The starting design is a 91-residue, three-helix minibinder set against a methyltransferase type 11 domain-containing protein, possibly just one domain of it. All structures and outcomes here are model predictions rather than experimental results.

Target: MIKKAALRQFLSGNPYPNGLTDGLFYREKMRAIHRVAPVETGGTGQVLEIGGGRSGLASILYPQADIVTLDIDPELGDHQPSWAKSTFICGDACSLPMDDDSFDIVTMFDVLEHIEDDRRAAQEALRVVRPGGYVLISTPEVNWHYPYFNVMKRHCPHESELMREWGHVRRGYRDPELAALFDRRPEKRATFINAATAFFHDISFSRIGRRRRKVLYALAAPVTFLGYLMHRPSTRGTETAFAWRK

Starting binder: MSKKKFSKKTIEELEKKIEKVRGNLIKILAEQAQTFKEVLKIFSKSDGDESDDKIEKIVARHFKKDDKFVFKNFDKLEKLSDKLEELEEEQ

Folding the sequences together gives this model.
């Protein structure tokens, strides 16, 4: 029986070096994921991370689990860190090379918005997870914006440039669209990036140089950290983490 | 004495500690509000090196005192908030 990492242990694995400024959005993502993730894997402790490439959140979230990472890019197999307990498989999320009911948990963190046949990917995730197991996702809300603040607009790339750069084939999802992909409503849901923290998100993806970033982060920190600390699963956010139980 | 009664008192004590720190953050925000408005106004109208120099002068004038309280105490704030959330979920 493999248990979920404690929240503070999980958050310490944030890959961004400046986790309270440029990386705050990722810390918010990690908190939301932790909120929806089951306390235990159940079963044998097998977790599939789809689109995780360089081994990411699944191995930090369930550090004693057997992690399989899957990505369509074969070069990502050579970049697995030696400390990660993961096995890499090069494969297509729309045709997983795994048996039915073989994983306790399947994750797709910021993956579905990159896949043209997202229904096929969602159905494959449900196929390979065992009955009583979980599919965990995170994805943008359809109504996200960049930048969120007009004052930032002249310092930021256009949304279309970001979507192209990130490889997004759609903006994101509404809850009914995700429910349709998985043929059921999620068991748990937690948003992230609220109105108070969105300014740090605007800064982190901007063209703003290091000196001005420091100033803006320092001036906005009181309101941003208040918003971060007050964020609840139901708080309005720009992105959402979900858990589906099979 | 029930475990439920003891946990409720502990939650109230944590809430008071969090409210004190929240009050300090709001006070810092109020002290910074005019400076933030000035910086945002420059930022919305211009970019480049000249606006950076203006912004740095305004910030240097404003931050002559140590305003790093928020960052230095963030870990403490997060620990308190996380503990409260855990206790509330336990019921």
């Amino acid at each position: 029986m493999i248990k979920k990492a404690a929240l503070r242990q999980f958050l310490s694995g944030n890959p961004y070096p400046n986790g309270l400024t440029d990386g705050l959005f990722y810390r918010e993502k990690m908190r939301a994921i932790h909120r929806v993730a089951p306390v235990e894997t159940g079963g044998t402790g097998q977790v599939l991370e789809i689109g995780g490439g360089r081994s990411g959140l699944a191995s930090i979230l369930y550090p004693q689990a057997d992690i399989v990472t899957l990505d369509i890019d074969p070069e990502l197999g050579d970049h697995q860190p030696s400390w990660a307990k993961s096995t890499f498989i090069c494969g297509d999320a729309c045709s997983l090379p795994m048996d039915d009911d073989s994983f306790d948990i399947v994750t797709m963190f910021d993956v579905l918005e990159h896949i043209e046949d997202d229904r096929r990917a969602a159905q494959e995730a449900l196929r390979v997870v065992r009955p009583g197991g979980y599919v965990l996702i995170s994805t943008p809300e359809v109504n996200w914006h960049y930048p969120y603040f007009n004052v930032m607009k002249r310092h930021c790339p256009h949304e279309s440039e970001l979507m192209r750069e990130w490889g997004h084939v759609r903006r994101g999802y509404r809850d009914p669209e995700l429910a349709a992909l998985f043929d059921r409503r999620p068991e748990k849901r937690a948003t992230f990036i609220n109105a108070a923290t969105a300014f740090f998100h605007d800064i982190s993806f901007s063209r703003i140089g290091r000196r001005r970033r420091k100033v803006l982060y320092a001036l906005a920190a009181p309101v941003t950290f208040l918003g971060y600390l007050m964020h609840r699963p139901s708080t309005r956010g720009t992105e959402t983490a979900f858990a589906w139980r099979k | 004495m029930s475990k439920k009664k003891f946990s409720k008192k502990t939650i109230e004590e944590l809430e008071k500690k969090i409210e004190k720190v929240r009050g300090n953050l709001i006070k810092i925000l109020a002290e910074q509000a005019q400076t933030f408005k000035e910086v945002l106004k420059i930022f919305s109208k211009s970019d480049g090196d000249e606006s950076d120099d203006k912004i740095e002068k305004i910030v240097a004038r404003h931050f002559k005192k140590d305003d790093k309280f928020v960052f230095k105490n963030f870990d403490k704030l997060e620990k308190l908030s996380d503990k409260l959330e855990e206790l509330e979920e336990e019921q």

Binder helix 1 lays Leu29, Phe36 and Phe43 along a hydrophobic target surface that includes Ile208, Leu219 and Pro222. Helix 2 flanks it near target Arg212, while helix 3 presents Glu78, Asp82 and Glu85 to a cluster of target arginines. Below, edited residues belong to the binder and their partners to the target.

## Mutant 1: F43V

Phe43 rests against Val151, Met152, His155, Ile208, Arg212 and Leu216. The predicted outcome of F43V is a loss of affinity. No reliable pose emerges, so the cause is uncertain, though valine may fill less of this site.

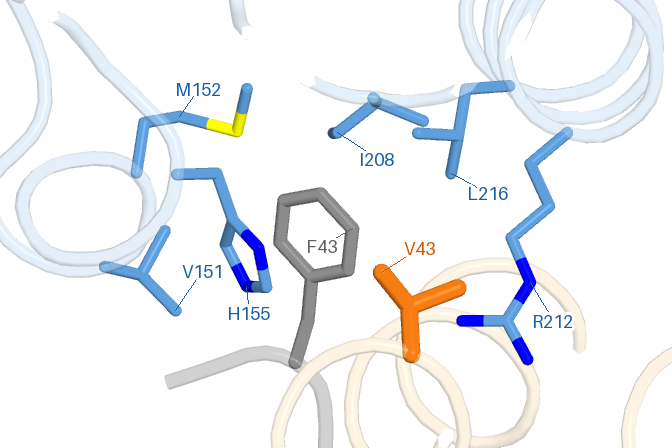
F43V beside target His155, Ile208, Arg212 and Leu216, with the old side chain gray, the new one orange and target residues blue. Throughout, dashed lines are the polar contacts of just the one model drawn; the text counts only contacts that most of the models share.

## Mutant 2: D82Y

Asp82 touches Leu7 and forms salt bridges with Arg8 and Arg31. D82Y greatly improves predicted binding and becomes the baseline. Tyrosine lies against Leu7, Arg8, Leu11 and Tyr228, and hydrogen-bonds to Tyr228. Its ring probably covers nonpolar surface that aspartate cannot reach, outweighing the lost charge pairing.

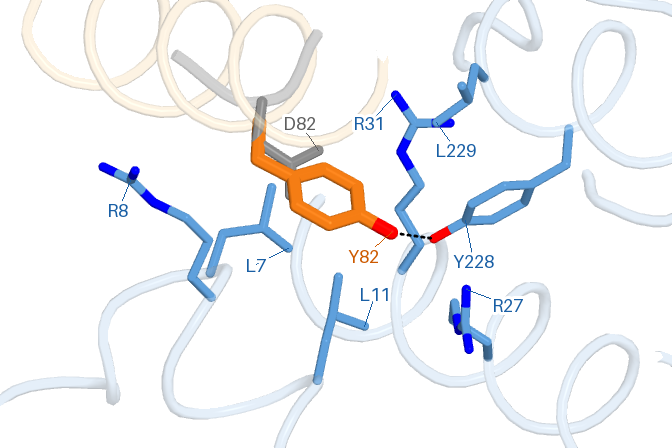
D82Y among target Leu7, Arg8, Leu11, Arg31 and Tyr228.

## Mutant 3: D52T

Asp52 contacts Arg211 and pairs with Arg212. In predicted affinity, D52T is probably indistinguishable from the baseline and is not kept. Threonine touches both arginines and hydrogen-bonds to Arg212, apparently an adequate substitute for the salt bridge.

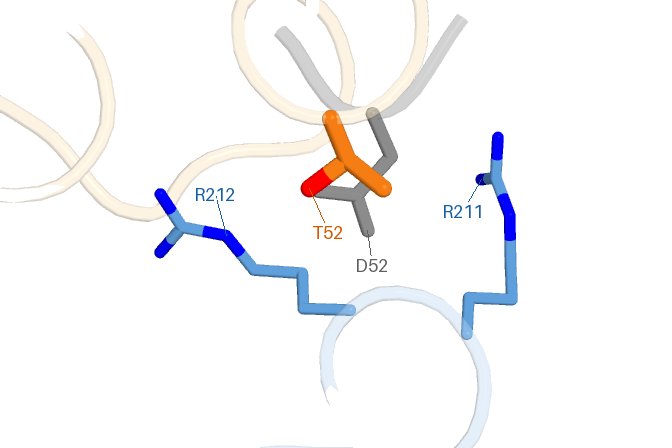
D52T beside target Arg211 and Arg212.

## Mutant 4: L29V+E85Q

Leu29 sits on Pro222 and Val223, while Glu85 touches Leu7 and pairs with Arg31 and Arg35. The combination seems to help predicted binding greatly and becomes the baseline, joining D82Y. Val29 adds contact with Leu226, and Gln85 hydrogen-bonds to the side chain and backbone of Arg31. Unlike glutamate, an amide can donate as well as accept hydrogen bonds, which may suit this site, but neither edit can be credited alone.

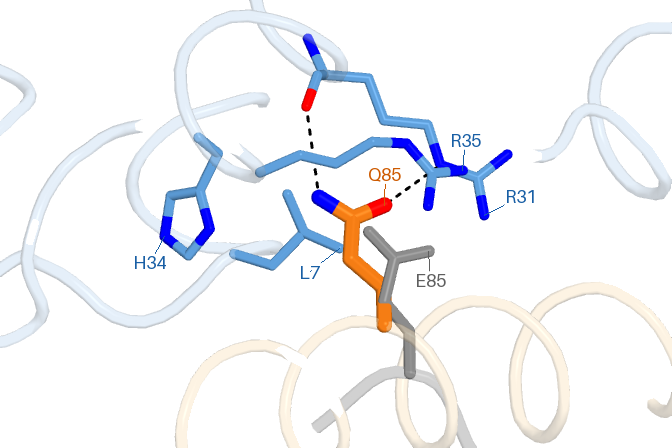
E85Q beside target Leu7, Arg31, His34 and Arg35.

## Mutant 5: V70F

Val70, in helix 3, makes no lasting target contact. As far as predicted binding goes, V70F is strongly detrimental and is dropped. The model settles on no convincing pose. The larger ring may crowd the helical bundle or the nearby target surface.

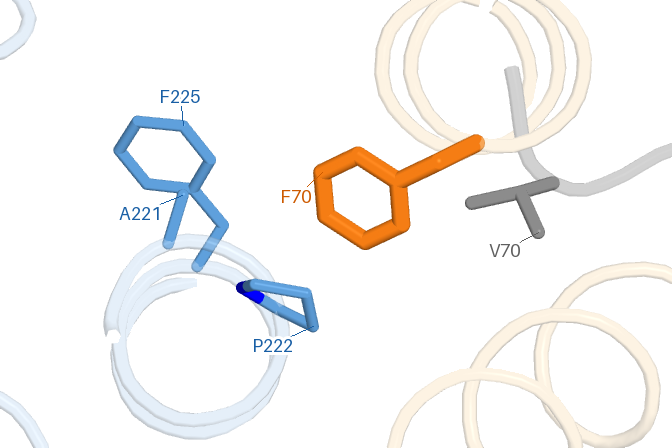
V70F near target Ala221, Pro222 and Phe225.

## Mutant 6: R22Y+E89V

Arg22 lies on Met230. Glu89 forms a salt bridge with Lys4 and hydrogen-bonds to His34 and the Arg35 backbone. The prediction is a large loss of affinity, so the baseline stands. Tyr22 reaches Leu226 as well as Met230, but Val89 loses hold of the target. Removing that polar network is a plausible cause, although the tyrosine may contribute.

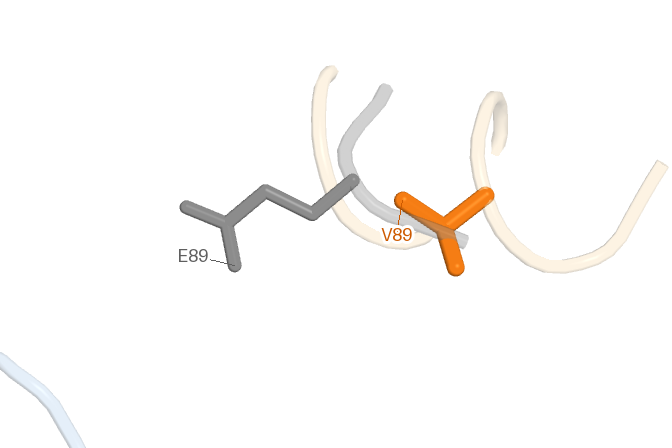
E89V, with the old binder superposed on the new pose and no target residue near enough to draw.

## Mutant 7: D47S

Asp47, in a loop, only grazes Arg154 and Arg212. D47S has no appreciable effect on modelled binding and is set aside. Serine still brushes Arg212, suggesting that the charge at this peripheral position matters little.

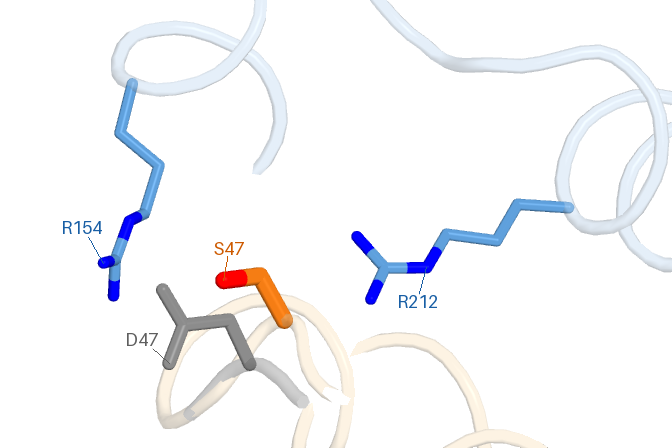
D47S near target Arg154 and Arg212.

## Mutant 8: S44L+E89D

Ser44 touches Val151 and makes a backbone hydrogen bond to Arg154; Glu89 engages Lys4, His34 and Arg35. This mutant is predicted to bind more loosely than the baseline and is discarded. Leu44 meets Val151, Met152 and His155 but loses the hydrogen bond, while Asp89 merely leans on Arg35. Aspartate may be too short to reach the other partners, though either edit could be responsible.

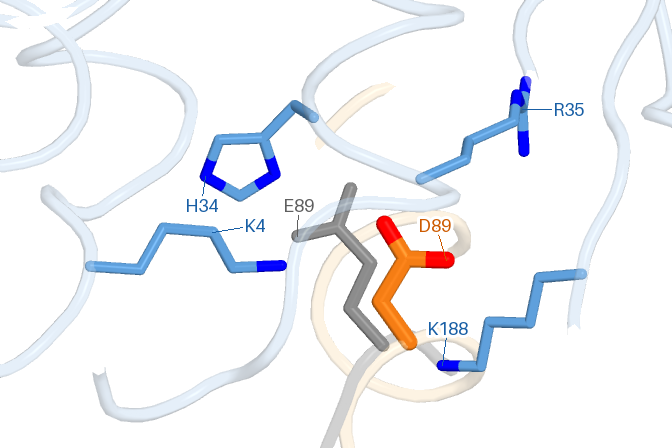
E89D near target Lys4, His34, Arg35 and Lys188.

## Mutant 9: D49E

Asp49 has no persistent target partner in the baseline. D49E seems binding-neutral in the model and is not adopted. Glutamate finds no partner either, so the extra length appears to offer nothing.

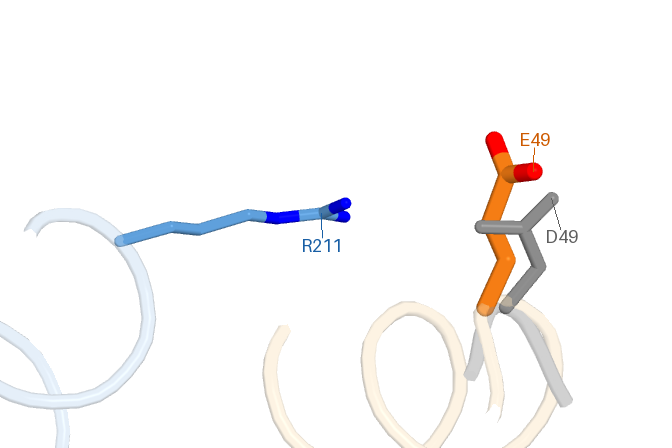
D49E near target Arg211.

## Mutant 10: I18V+F74M

Ile18 contacts Met230, and Phe74 covers Pro222, Phe225 and Leu226. For predicted binding the pair is detrimental, leaving the baseline unchanged. Both replacements keep their partners, so these contacts do not explain the decline. Elsewhere, binder Gln32 loses its hydrogen bonds to the target backbone, perhaps because slimmer side chains shift the fit.

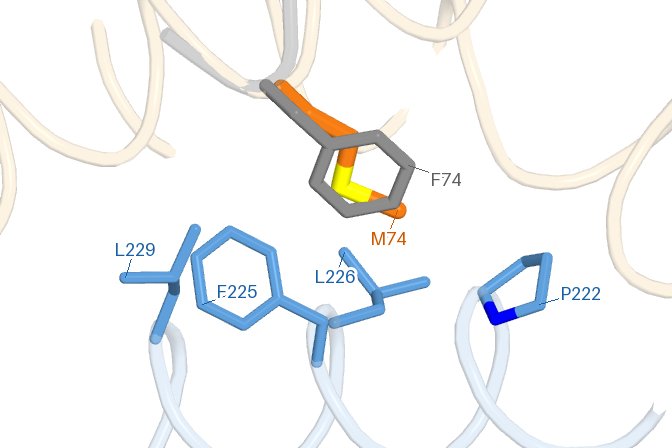
F74M beside target Pro222, Phe225, Leu226 and Leu229.

## Mutant 11: D47Q+E89H

Asp47 skims Arg154 and Arg212, while Glu89 holds Lys4, His34 and Arg35. Predicted affinity falls, and neither edit is retained. Gln47 meets His155. His89 hydrogen-bonds to Lys4 and reaches Val39 and Lys188, but gives up the salt bridge and the His34 contact. Since position 47 tolerates serine, the histidine is the likelier, though unproven, cause.

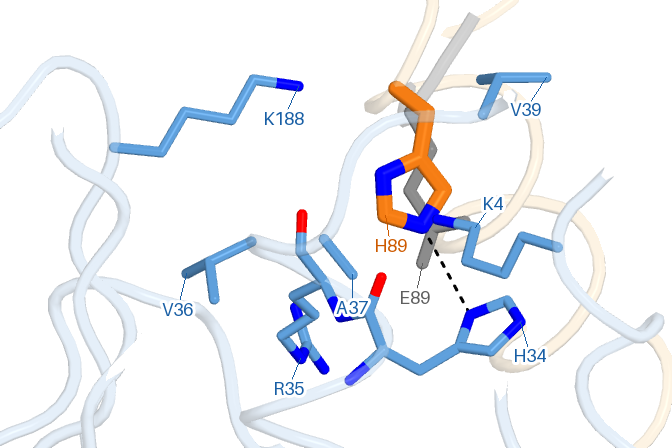
E89H among target Lys4, His34, Arg35, Val39 and Lys188.

## Mutant 12: R22A

Arg22 rests on Met230. R22A leaves predicted binding essentially unchanged and is not carried forward. Alanine still touches Met230, implying that the long, charged side chain is dispensable.

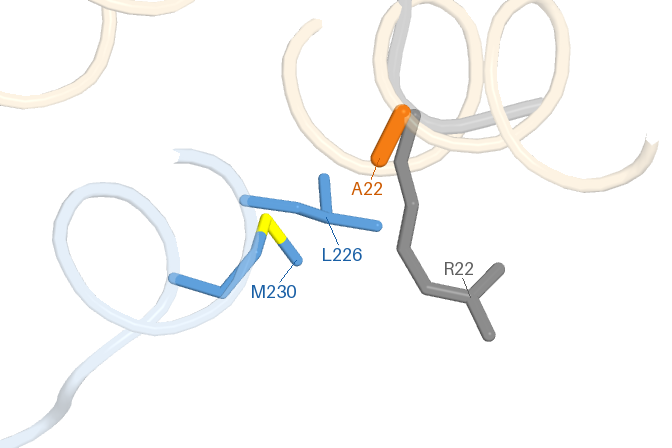
R22A beside target Leu226 and Met230.

## Mutant 13: F43V+K45T

Phe43 here contacts His155, Ile208, Arg212 and Leu216, and Lys45 only brushes Arg154. The mutant is computed to bind about as well as the baseline, which stays. Val43 retains Ile208 and Arg212, while Thr45 has no steady partner. The contrast with mutant 1 suggests that the cost of F43V depends on context: the edits gained since may cushion it, or K45T may compensate.

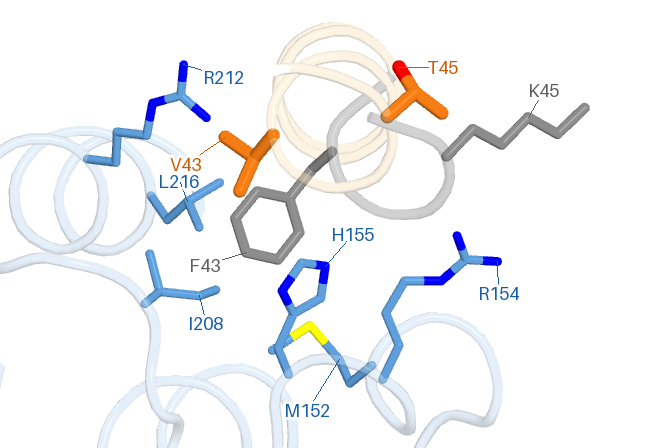
F43V+K45T near target Arg154, His155, Ile208, Arg212 and Leu216.

## Mutant 14: I26P

Ile26, within helix 1, makes only glancing contact with Leu226. I26P appears to hurt predicted binding severely and is rejected. Proline makes no stable contact, and binder Val29 loses target Pro222 and Leu226. Lacking a backbone NH, proline probably distorts the helix that presents this hydrophobic face.

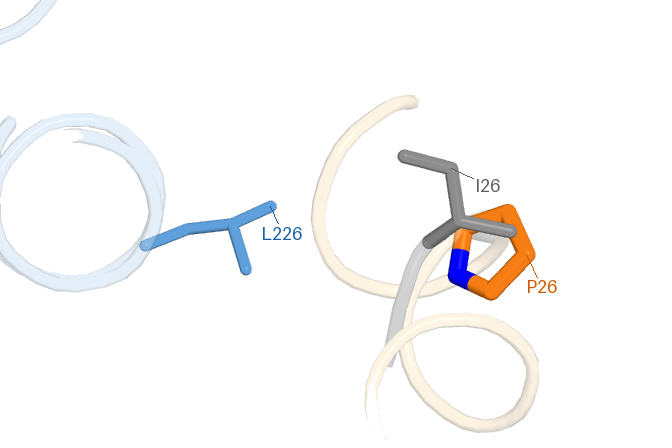
I26P near target Leu226.

## Mutant 15: E15N+Q85I

Glu15 forms a salt bridge with Arg232, while Gln85 touches Leu7 and Arg35 and hydrogen-bonds to Arg31. For modelled binding the combination is highly detrimental, and it is dropped. Neither new residue keeps a target contact, and binder Ile18 and Arg22 leave target Met230. Removing polar anchors from both helices may loosen this end of the interface, though their shares cannot be separated.

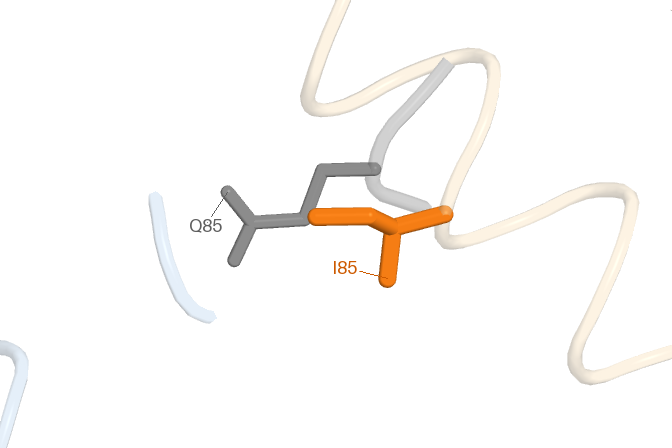
Q85I, with the old binder overlaid on the new pose and no target residue close enough to show.

## Mutant 16: F36I+S51E

Phe36 lies against Phe199, Leu219 and Ala220, and Ser51 scarcely reaches Arg212. The predicted result is a loss of affinity, so the baseline remains. Ile36 keeps the same partners, and Glu51 forms no salt bridge. Isoleucine may fit less snugly than the ring, but the contacts leave the cause open.

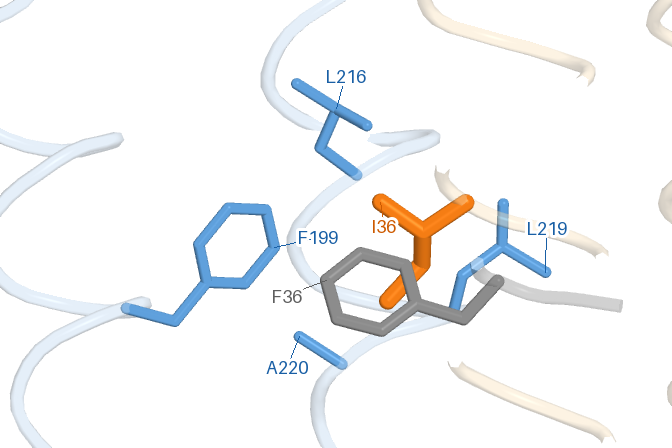
F36I beside target Phe199, Leu216, Leu219 and Ala220.

## The final design

The best design is mutant 4, carrying L29V+D82Y+E85Q. It is predicted to bind far better than the start, with a confidently modelled interface.

Final binder: MSKKKFSKKTIEELEKKIEKVRGNLIKIVAEQAQTFKEVLKIFSKSDGDESDDKIEKIVARHFKKDDKFVFKNFDKLEKLSYKLQELEEEQ

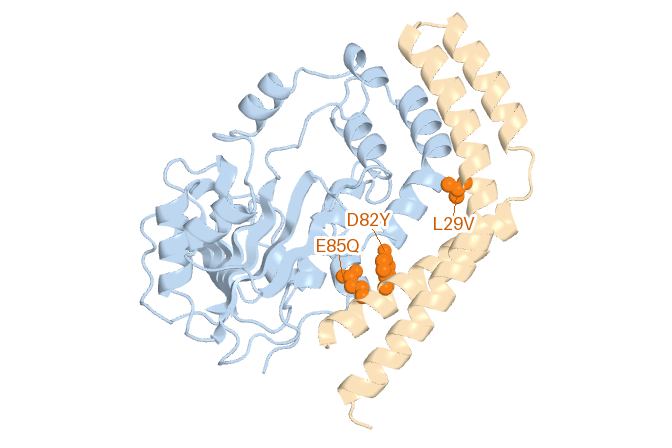
The final complex, with the target pale blue, the binder pale orange and side chains that differ from the start as orange spheres.

The predictions favor a binder that joins a hydrophobic face to a polar rim. The clearest preference is for tyrosine at binder position 82, whose ring covers target Leu7 and Leu11 while its hydroxyl bonds to Tyr228. Along the hydrophobic target surface, the favored set is binder Val29, Phe36 and Phe74, with Phe43 the safer choice at a context-dependent site. At the rim, it is binder Gln85 against target Arg31, Glu89 reaching Lys4 and His34, and Glu15 paired with Arg232. Apart from positions 82 and 43, these preferences rest solely on paired edits.

Binder positions 22, 47, 49 and 52 accept the modest substitutions tried singly, without predicted gain. The predictions argue against proline at position 26 and a bulky ring at 70 and, more tentatively, against nonpolar residues at 85 or 89 or any loss of the glutamate's reach and charge at 89.